Interviewer: The target is a bacterial chemotaxis phosphatase CheX-like domain-containing protein: MKQVIKKILYQVTEDVLGKLAFMFTFPEDERELIENDSVLTASVSFEGMYKGALVMTISDHVLPELTGNMLGIEEDETSTSEQQHDALKELINVICGNLLPEIAGKEAIFKVGMPQIFFNQQAPSFSDLTPVSSAKLAIEDGECDIHLYIQGELSPDIISQNNESESHTQDDF

The starting design is a 64-residue minibinder: LKELADALAAHIKRRRADSPELKALVAEYERRSGGLSEAEVEWFLAELIRLYMEWKREKRRAER

The predicted pose of the binder on its target:
Amino acid sequence: MKQVIKKILYQVTEDVLGKLAFMFTFPEDERELIENDSVLTASVSFEGMYKGALVMTISDHVLPELTGNMLGIEEDETSTSEQQHDALKELINVICGNLLPEIAGKEAIFKVGMPQIFFNQQAPSFSDLTPVSSAKLAIEDGECDIHLYIQGELSPDIISQNNESESHTQDDF
Amino acid sequence: LKELADALAAHIKRRRADSPELKALVAEYERRSGGLSEAEVEWFLAELIRLYMEWKREKRRAER
């Protein structure tokens, strides 16, 4: 369960980053990290078949390129903090919208809340949710973390239907 | 897949990501895009991504 959800989180986030921001992941052994002084965190809540939240953290120094690519800002323009916050909010909203069908089925209806921004190691607190899984992606010389929380537990039957493995193309042995 | 490759090629041109290899690849992709098989589009997308990311890494090093 947790590993299946981790794969879904990774794949959805990777796909959305590529499509919206033309940001692609590096293999772990090719990462070049520079000083990571601070991060920006966004959260978005949802309610429907499941009640939960998605939390995404991204390195601050990645935000200018992310924002520019998403908003179509010219290379020689500098994005404002407001634009960067809006870009991250849109990113987590799109990730959430692509994630929920994968964990709840394509016909499930959710109300998705307004994304919120948190600064400098601040993190949202959830008294009634429990962590399900998380994924970490290496983008540029920074990283992006994404965490899923729900109230209760995900249904294995729905996840199996939505993420049916094709034939067992890779044996366990 | 074609949609992302088209968008990435346009983005590369907008960014003026002008390494000789990347520029040549974008030109070849655009010349052939109407006649490419799905497998060929996948190959172009992978190569566009690889060269674009290499260009970004080189640009970042030069800015230090």

What is the site like?

Designer: The target offers an aromatic loop, carrying Phe22, Phe24 and Phe26, and many acidic residues, including Glu28, Asp29, Glu32, Glu65, Glu140 and Asp141. Another acidic loop runs from Gly72 to Asp76. All structures and binding outcomes here are computed, not measured.

Interviewer: What happens with binder leucines 4 and 8 to methionine and arginine 60 to tyrosine?

Designer: By the model, this mutant is less likely to bind. Neither it nor the starting design is placed reliably on the target, so contacts cannot explain the difference. The starting design stays.

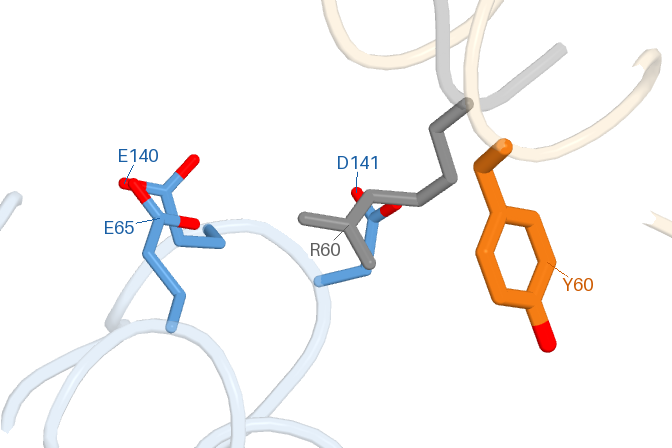
Arginine 60 to tyrosine near target Glu65, Glu140 and Asp141, with the old side chain gray, the new one orange and target residues blue. Throughout, dashed lines are the polar contacts of just the one model drawn; the text follows the consensus of the predictions, so the two can differ.

Interviewer: And leucine 4 to phenylalanine, alanine 7 to aspartate and arginine 15 to glutamine?

Designer: Binding is predicted to be more likely, and all three carry forward. A defined pose appears: binder Phe4 rests against target Gly18, Lys19, Phe22 and Phe24, Asp7 touches target Phe22, and Gln15 hydrogen-bonds to the target's Ile73 backbone. Aromatic packing may anchor the helix, though no mutation can be credited alone.

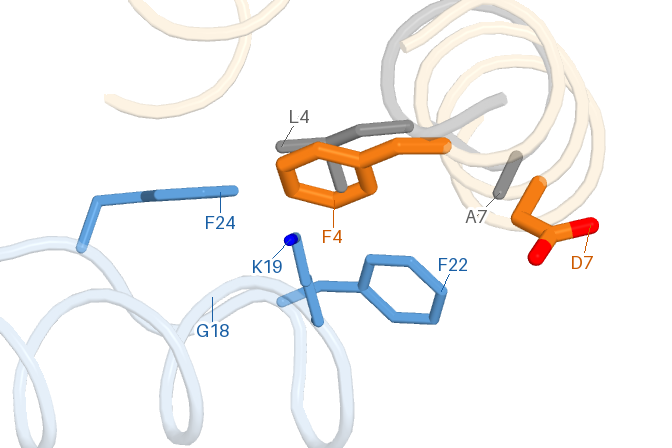
Leucine 4 to phenylalanine and alanine 7 to aspartate, with target Gly18, Lys19, Phe22 and Phe24.

Interviewer: What about histidine 11 to isoleucine, lysine 56 to serine and arginine 60 to tyrosine?

Designer: The model finds this far less likely to bind, and the pose is lost. Binder His11 had touched target Phe22 and Asn69, while Lys56 and Arg60 both formed salt bridges with target Glu65 and Glu140. Removing positive charges opposite those acids probably hurts.

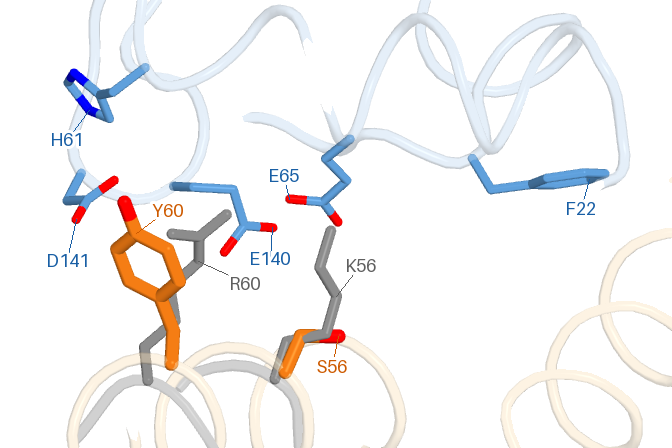
Arginine 60 to tyrosine and lysine 56 to serine, overlaid on the earlier pose near target Glu65, Glu140 and Asp141.

Interviewer: Aspartate 7 to histidine, tyrosine 52 to isoleucine and lysine 59 to phenylalanine?

Designer: Much less likely to bind, by the model, with no dependable placement. The mutations remove a binder ring lying against target Phe24, a salt bridge to target Glu75 and the aspartate beside target Phe22. Any of these could matter.

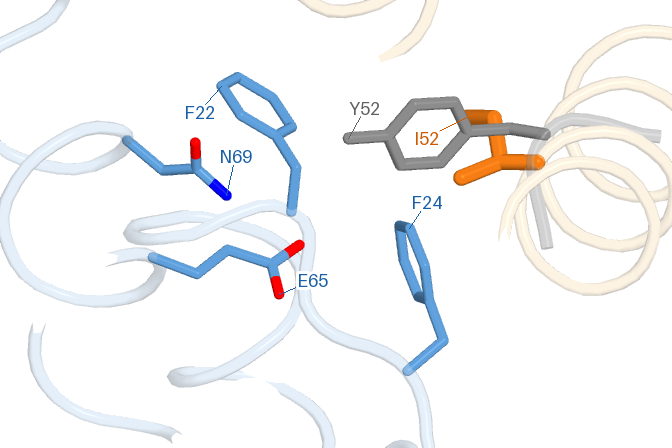
Tyrosine 52 to isoleucine, overlaid on the earlier pose near target Phe22 and Phe24.

Interviewer: How about leucines 1 and 8 to methionine, with lysine 59 to arginine?

Designer: This is predicted to be far more likely to bind and becomes the best design so far. The contacts hardly explain why. Binder Met8 meets target Phe22 and Phe24 as leucine did, Arg59 keeps the bridge to target Glu75, and position 1 still has no lasting contact. Flexible methionine may fit the rings better.

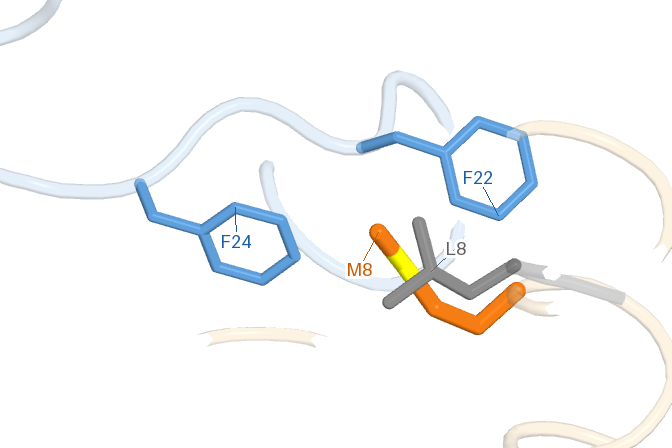
Leucine 8 to methionine, with target Phe22 and Phe24.

Interviewer: And methionine 8 to leucine with methionine 53 to tryptophan?

Designer: The modelled chance of binding falls sharply, and no clear pose remains. Binder Met53 had lain against target Phe24 and Phe26, where tryptophan may be too bulky. Giving up Met8 may also contribute.

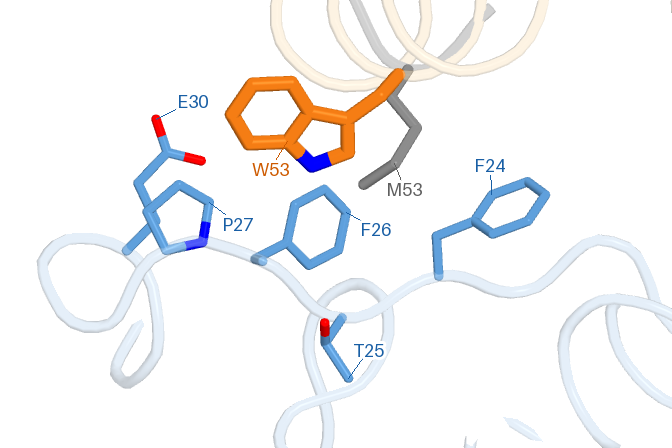
Methionine 53 to tryptophan, with target Phe24, Thr25 and Phe26.

Interviewer: In the binder's loop, what of arginine 16 to valine and aspartate 18 to proline?

Designer: The model rates the mutant more likely to bind, so both are kept. Position 16 trades a salt bridge with target Glu74 for packing and a backbone hydrogen bond with Glu75. Binder Arg14 also gains contact with that Glu74 and pairs its backbone with Glu75's. Pro18 has no stable target contact but might stiffen the loop.

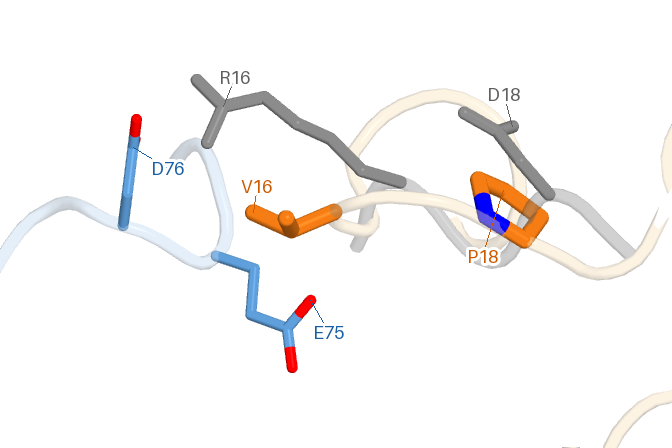
Arginine 16 to valine and aspartate 18 to proline near target Glu75 and Asp76, with the old binder overlaid on the new pose.

Interviewer: Arginine 14 to lysine and valine 16 to threonine?

Designer: Binding becomes less likely in the prediction. Binder Arg14 had lain along target Gly72 to Glu74 and hydrogen-bonded to the loop's backbone, whereas lysine holds no persistent contact. Thr16 hydrogen-bonds to target Glu75, but binder Gln15 loses touch with it. Charge alone seems insufficient at position 14.

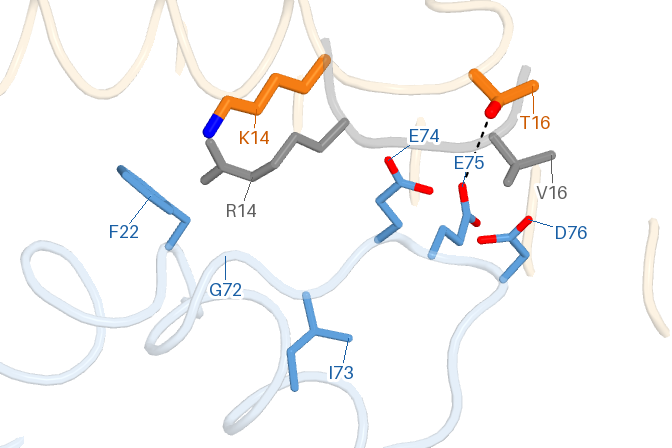
Arginine 14 to lysine and valine 16 to threonine, with target Gly72 through Asp76.

Interviewer: What do arginine 60 to alanine and arginine 64 to isoleucine do?

Designer: They make predicted binding far less likely and leave the pose uncertain. These binder arginines had bridged to target Glu140 and Glu32, respectively, which nonpolar side chains cannot do.

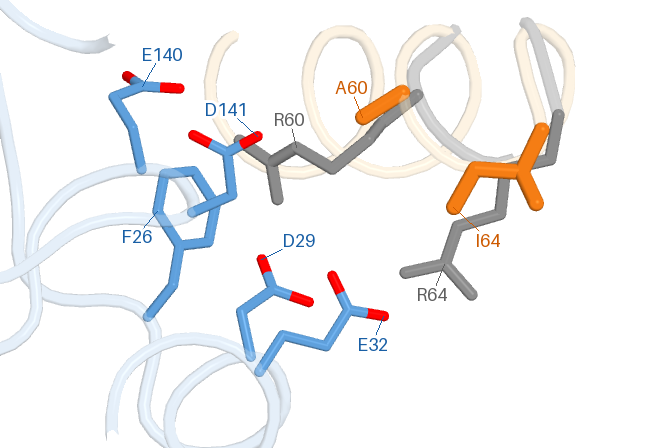
Arginine 60 to alanine and arginine 64 to isoleucine, overlaid on the earlier pose near target Glu32, Glu140 and Asp141.

Interviewer: And tyrosine 52 to arginine with arginine 59 to methionine?

Designer: By the model, it is much less likely to bind and has no settled position. As in an earlier mutant, the ring against target Phe24 and the charge facing target Glu75 disappear together, so their contributions cannot be separated.

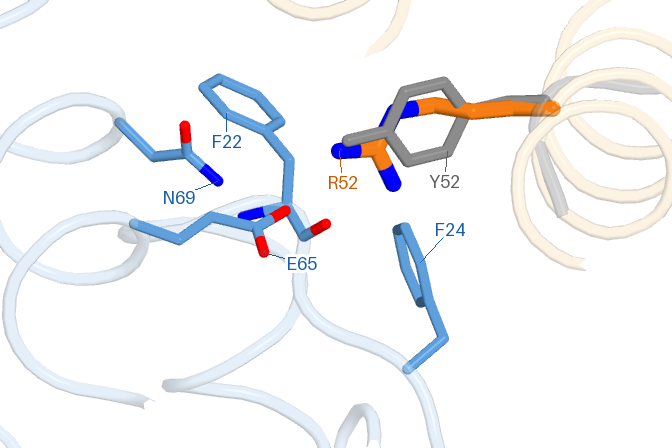
Tyrosine 52 to arginine, overlaid on the earlier pose near target Phe22 and Phe24.

Interviewer: Tryptophan 55 to tyrosine and arginine 64 to phenylalanine?

Designer: Less likely to bind, the model says. Either ring at binder position 55 only grazes target Glu75. The more plausible costs are Arg64's lost bridge to target Glu32 and binder Gln15's lost contact with target Glu75.

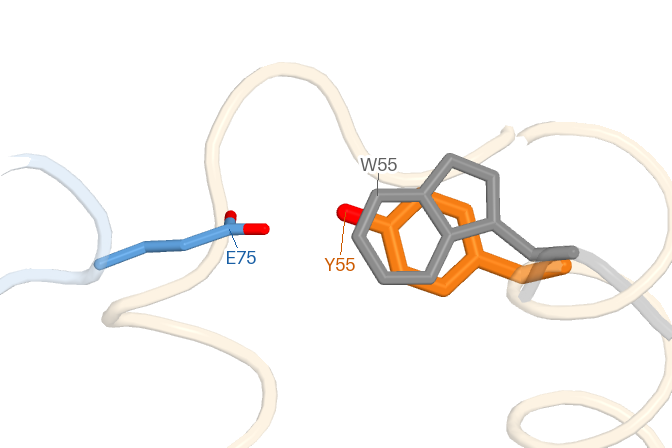
Tryptophan 55 to tyrosine, with target Glu75.

Interviewer: What about arginine 14 to leucine and glutamine 15 to alanine?

Designer: The predicted likelihood of binding drops steeply, with no reliable pose. Both binder residues had engaged the target's Gly72 to Glu75 stretch. Leucine's side chain cannot donate hydrogen bonds and alanine offers little reach, which probably loosens that hold.

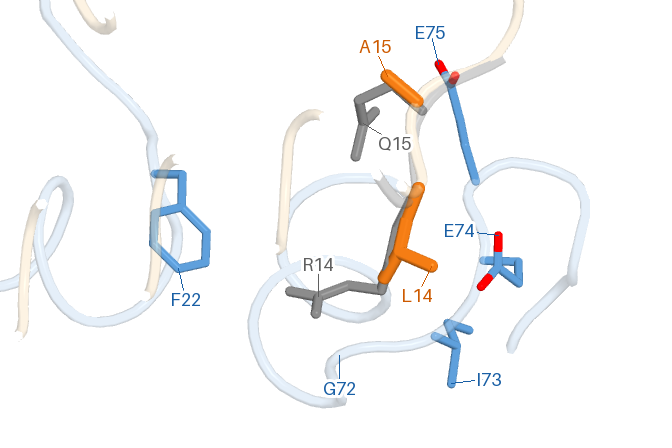
Arginine 14 to leucine and glutamine 15 to alanine, overlaid on the earlier pose near target Gly72 through Glu75.

Interviewer: And aspartate 7 to leucine with arginine 59 to lysine?

Designer: This mutant is computed to be far less likely to bind. Binder Leu7 still touches target Phe22, but Lys59 makes no bridge to target Glu75, and binder Arg14 lets go of target Gly72 and Glu74. Lysine made that bridge in an earlier design, so arginine may simply hold it more dependably, or Leu7 may shift the helix.

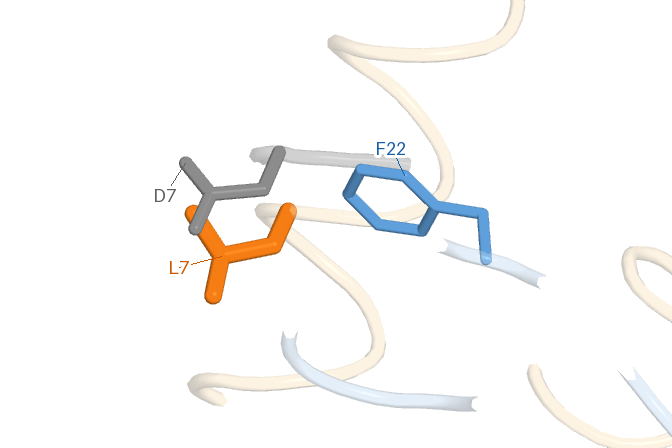
Aspartate 7 to leucine, with target Phe22.

Interviewer: Serine 19 to proline and methionine 53 to alanine?

Designer: More likely to bind, by the model, making this the best design so far. Binder Ala53 still contacts target Phe24 and Phe26. Tyr52 now reaches target Phe22, Arg57 gains a bridge to target Asp29, and Lys56 exchanges target Glu140 for Glu75. The smaller side chain may let the helix settle, although Pro19 could help indirectly by shaping the binder's loop.

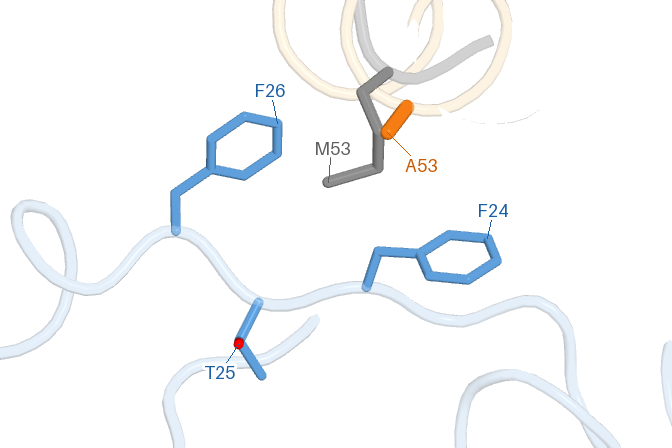
Methionine 53 to alanine, with target Phe24, Thr25 and Phe26.

Interviewer: How about methionine 8 to leucine and glutamine 15 to phenylalanine?

Designer: The model makes binding much less likely. Binder Leu8 touches target Phe22 but misses Phe24. Phe15 still meets target Glu75, yet binder Arg14 loses its backbone bond there and its packing against target Ile73 and Glu74, gaining a hydrogen bond to Ile73's backbone instead. Either mutation could be responsible.

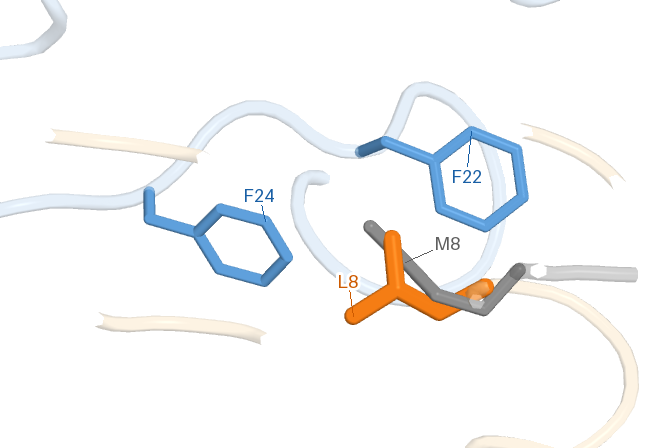
Methionine 8 to leucine, with target Phe22 and Phe24.

Interviewer: And methionine 8 to phenylalanine with histidine 11 to asparagine?

Designer: It is predicted to be far less likely to bind. Binder Phe8 still meets target Phe22 and Phe24, while Asn11 touches Phe22 and hydrogen-bonds to target Asn69, so the contacts leave the drop unexplained.

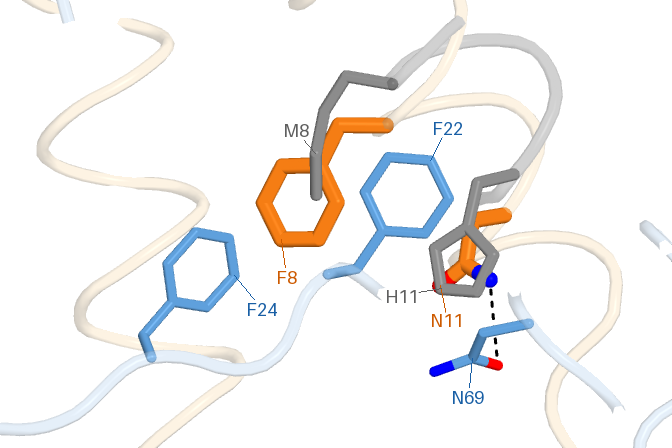
Methionine 8 to phenylalanine and histidine 11 to asparagine, with target Phe22, Phe24 and Asn69.

Interviewer: Which design is best overall?

Designer: The one that adds Pro19 and Ala53 to Met1, Phe4, Asp7, Met8, Gln15, Val16, Pro18 and Arg59. The model places it confidently and finds it far more likely to bind than the start.

Its sequence is: MKEFADDMAAHIKRQVAPPPELKALVAEYERRSGGLSEAEVEWFLAELIRLYAEWKRERRRAER

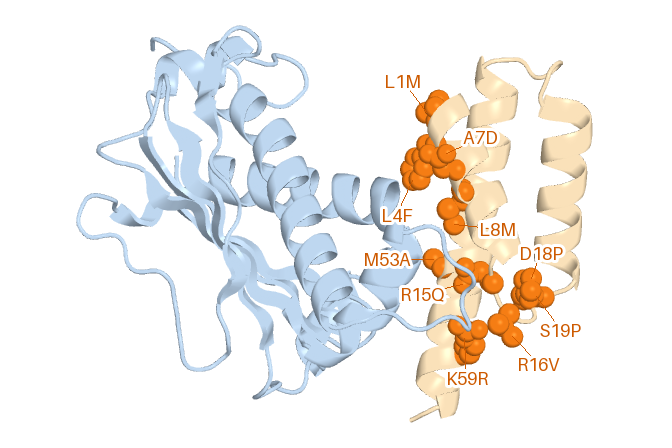
The final complex, with the target pale blue, the binder pale orange and side chains that differ from the start as orange spheres.

Interviewer: What does this target want from a binder?

Designer: The predictions favor covering target Phe22, Phe24 and Phe26 from two binder helices. The first supplies aromatic Phe4 and flexible Met8, alongside Asp7 and His11. The third supplies hydrophobic Ile49, aromatic Tyr52 and small Ala53.

At the target's Gly72 to Glu75 loop, they favor backbone hydrogen bonds from binder Arg14 and Val16, with Gln15 alongside. The target's acids call for positive side chains: binder Lys56 for Glu65 and Glu75, Arg57 for Glu28 and Asp29, Arg59 for Glu75, Arg60 for Glu140 and Asp141, and Arg61 for Asp29.

The predictions argue against stripping positive charge from that end of the binder, replacing Met8, His11, Arg14 or Tyr52, or putting a bulky ring at position 53. Because the mutations always come in groups, each of these preferences remains an inference.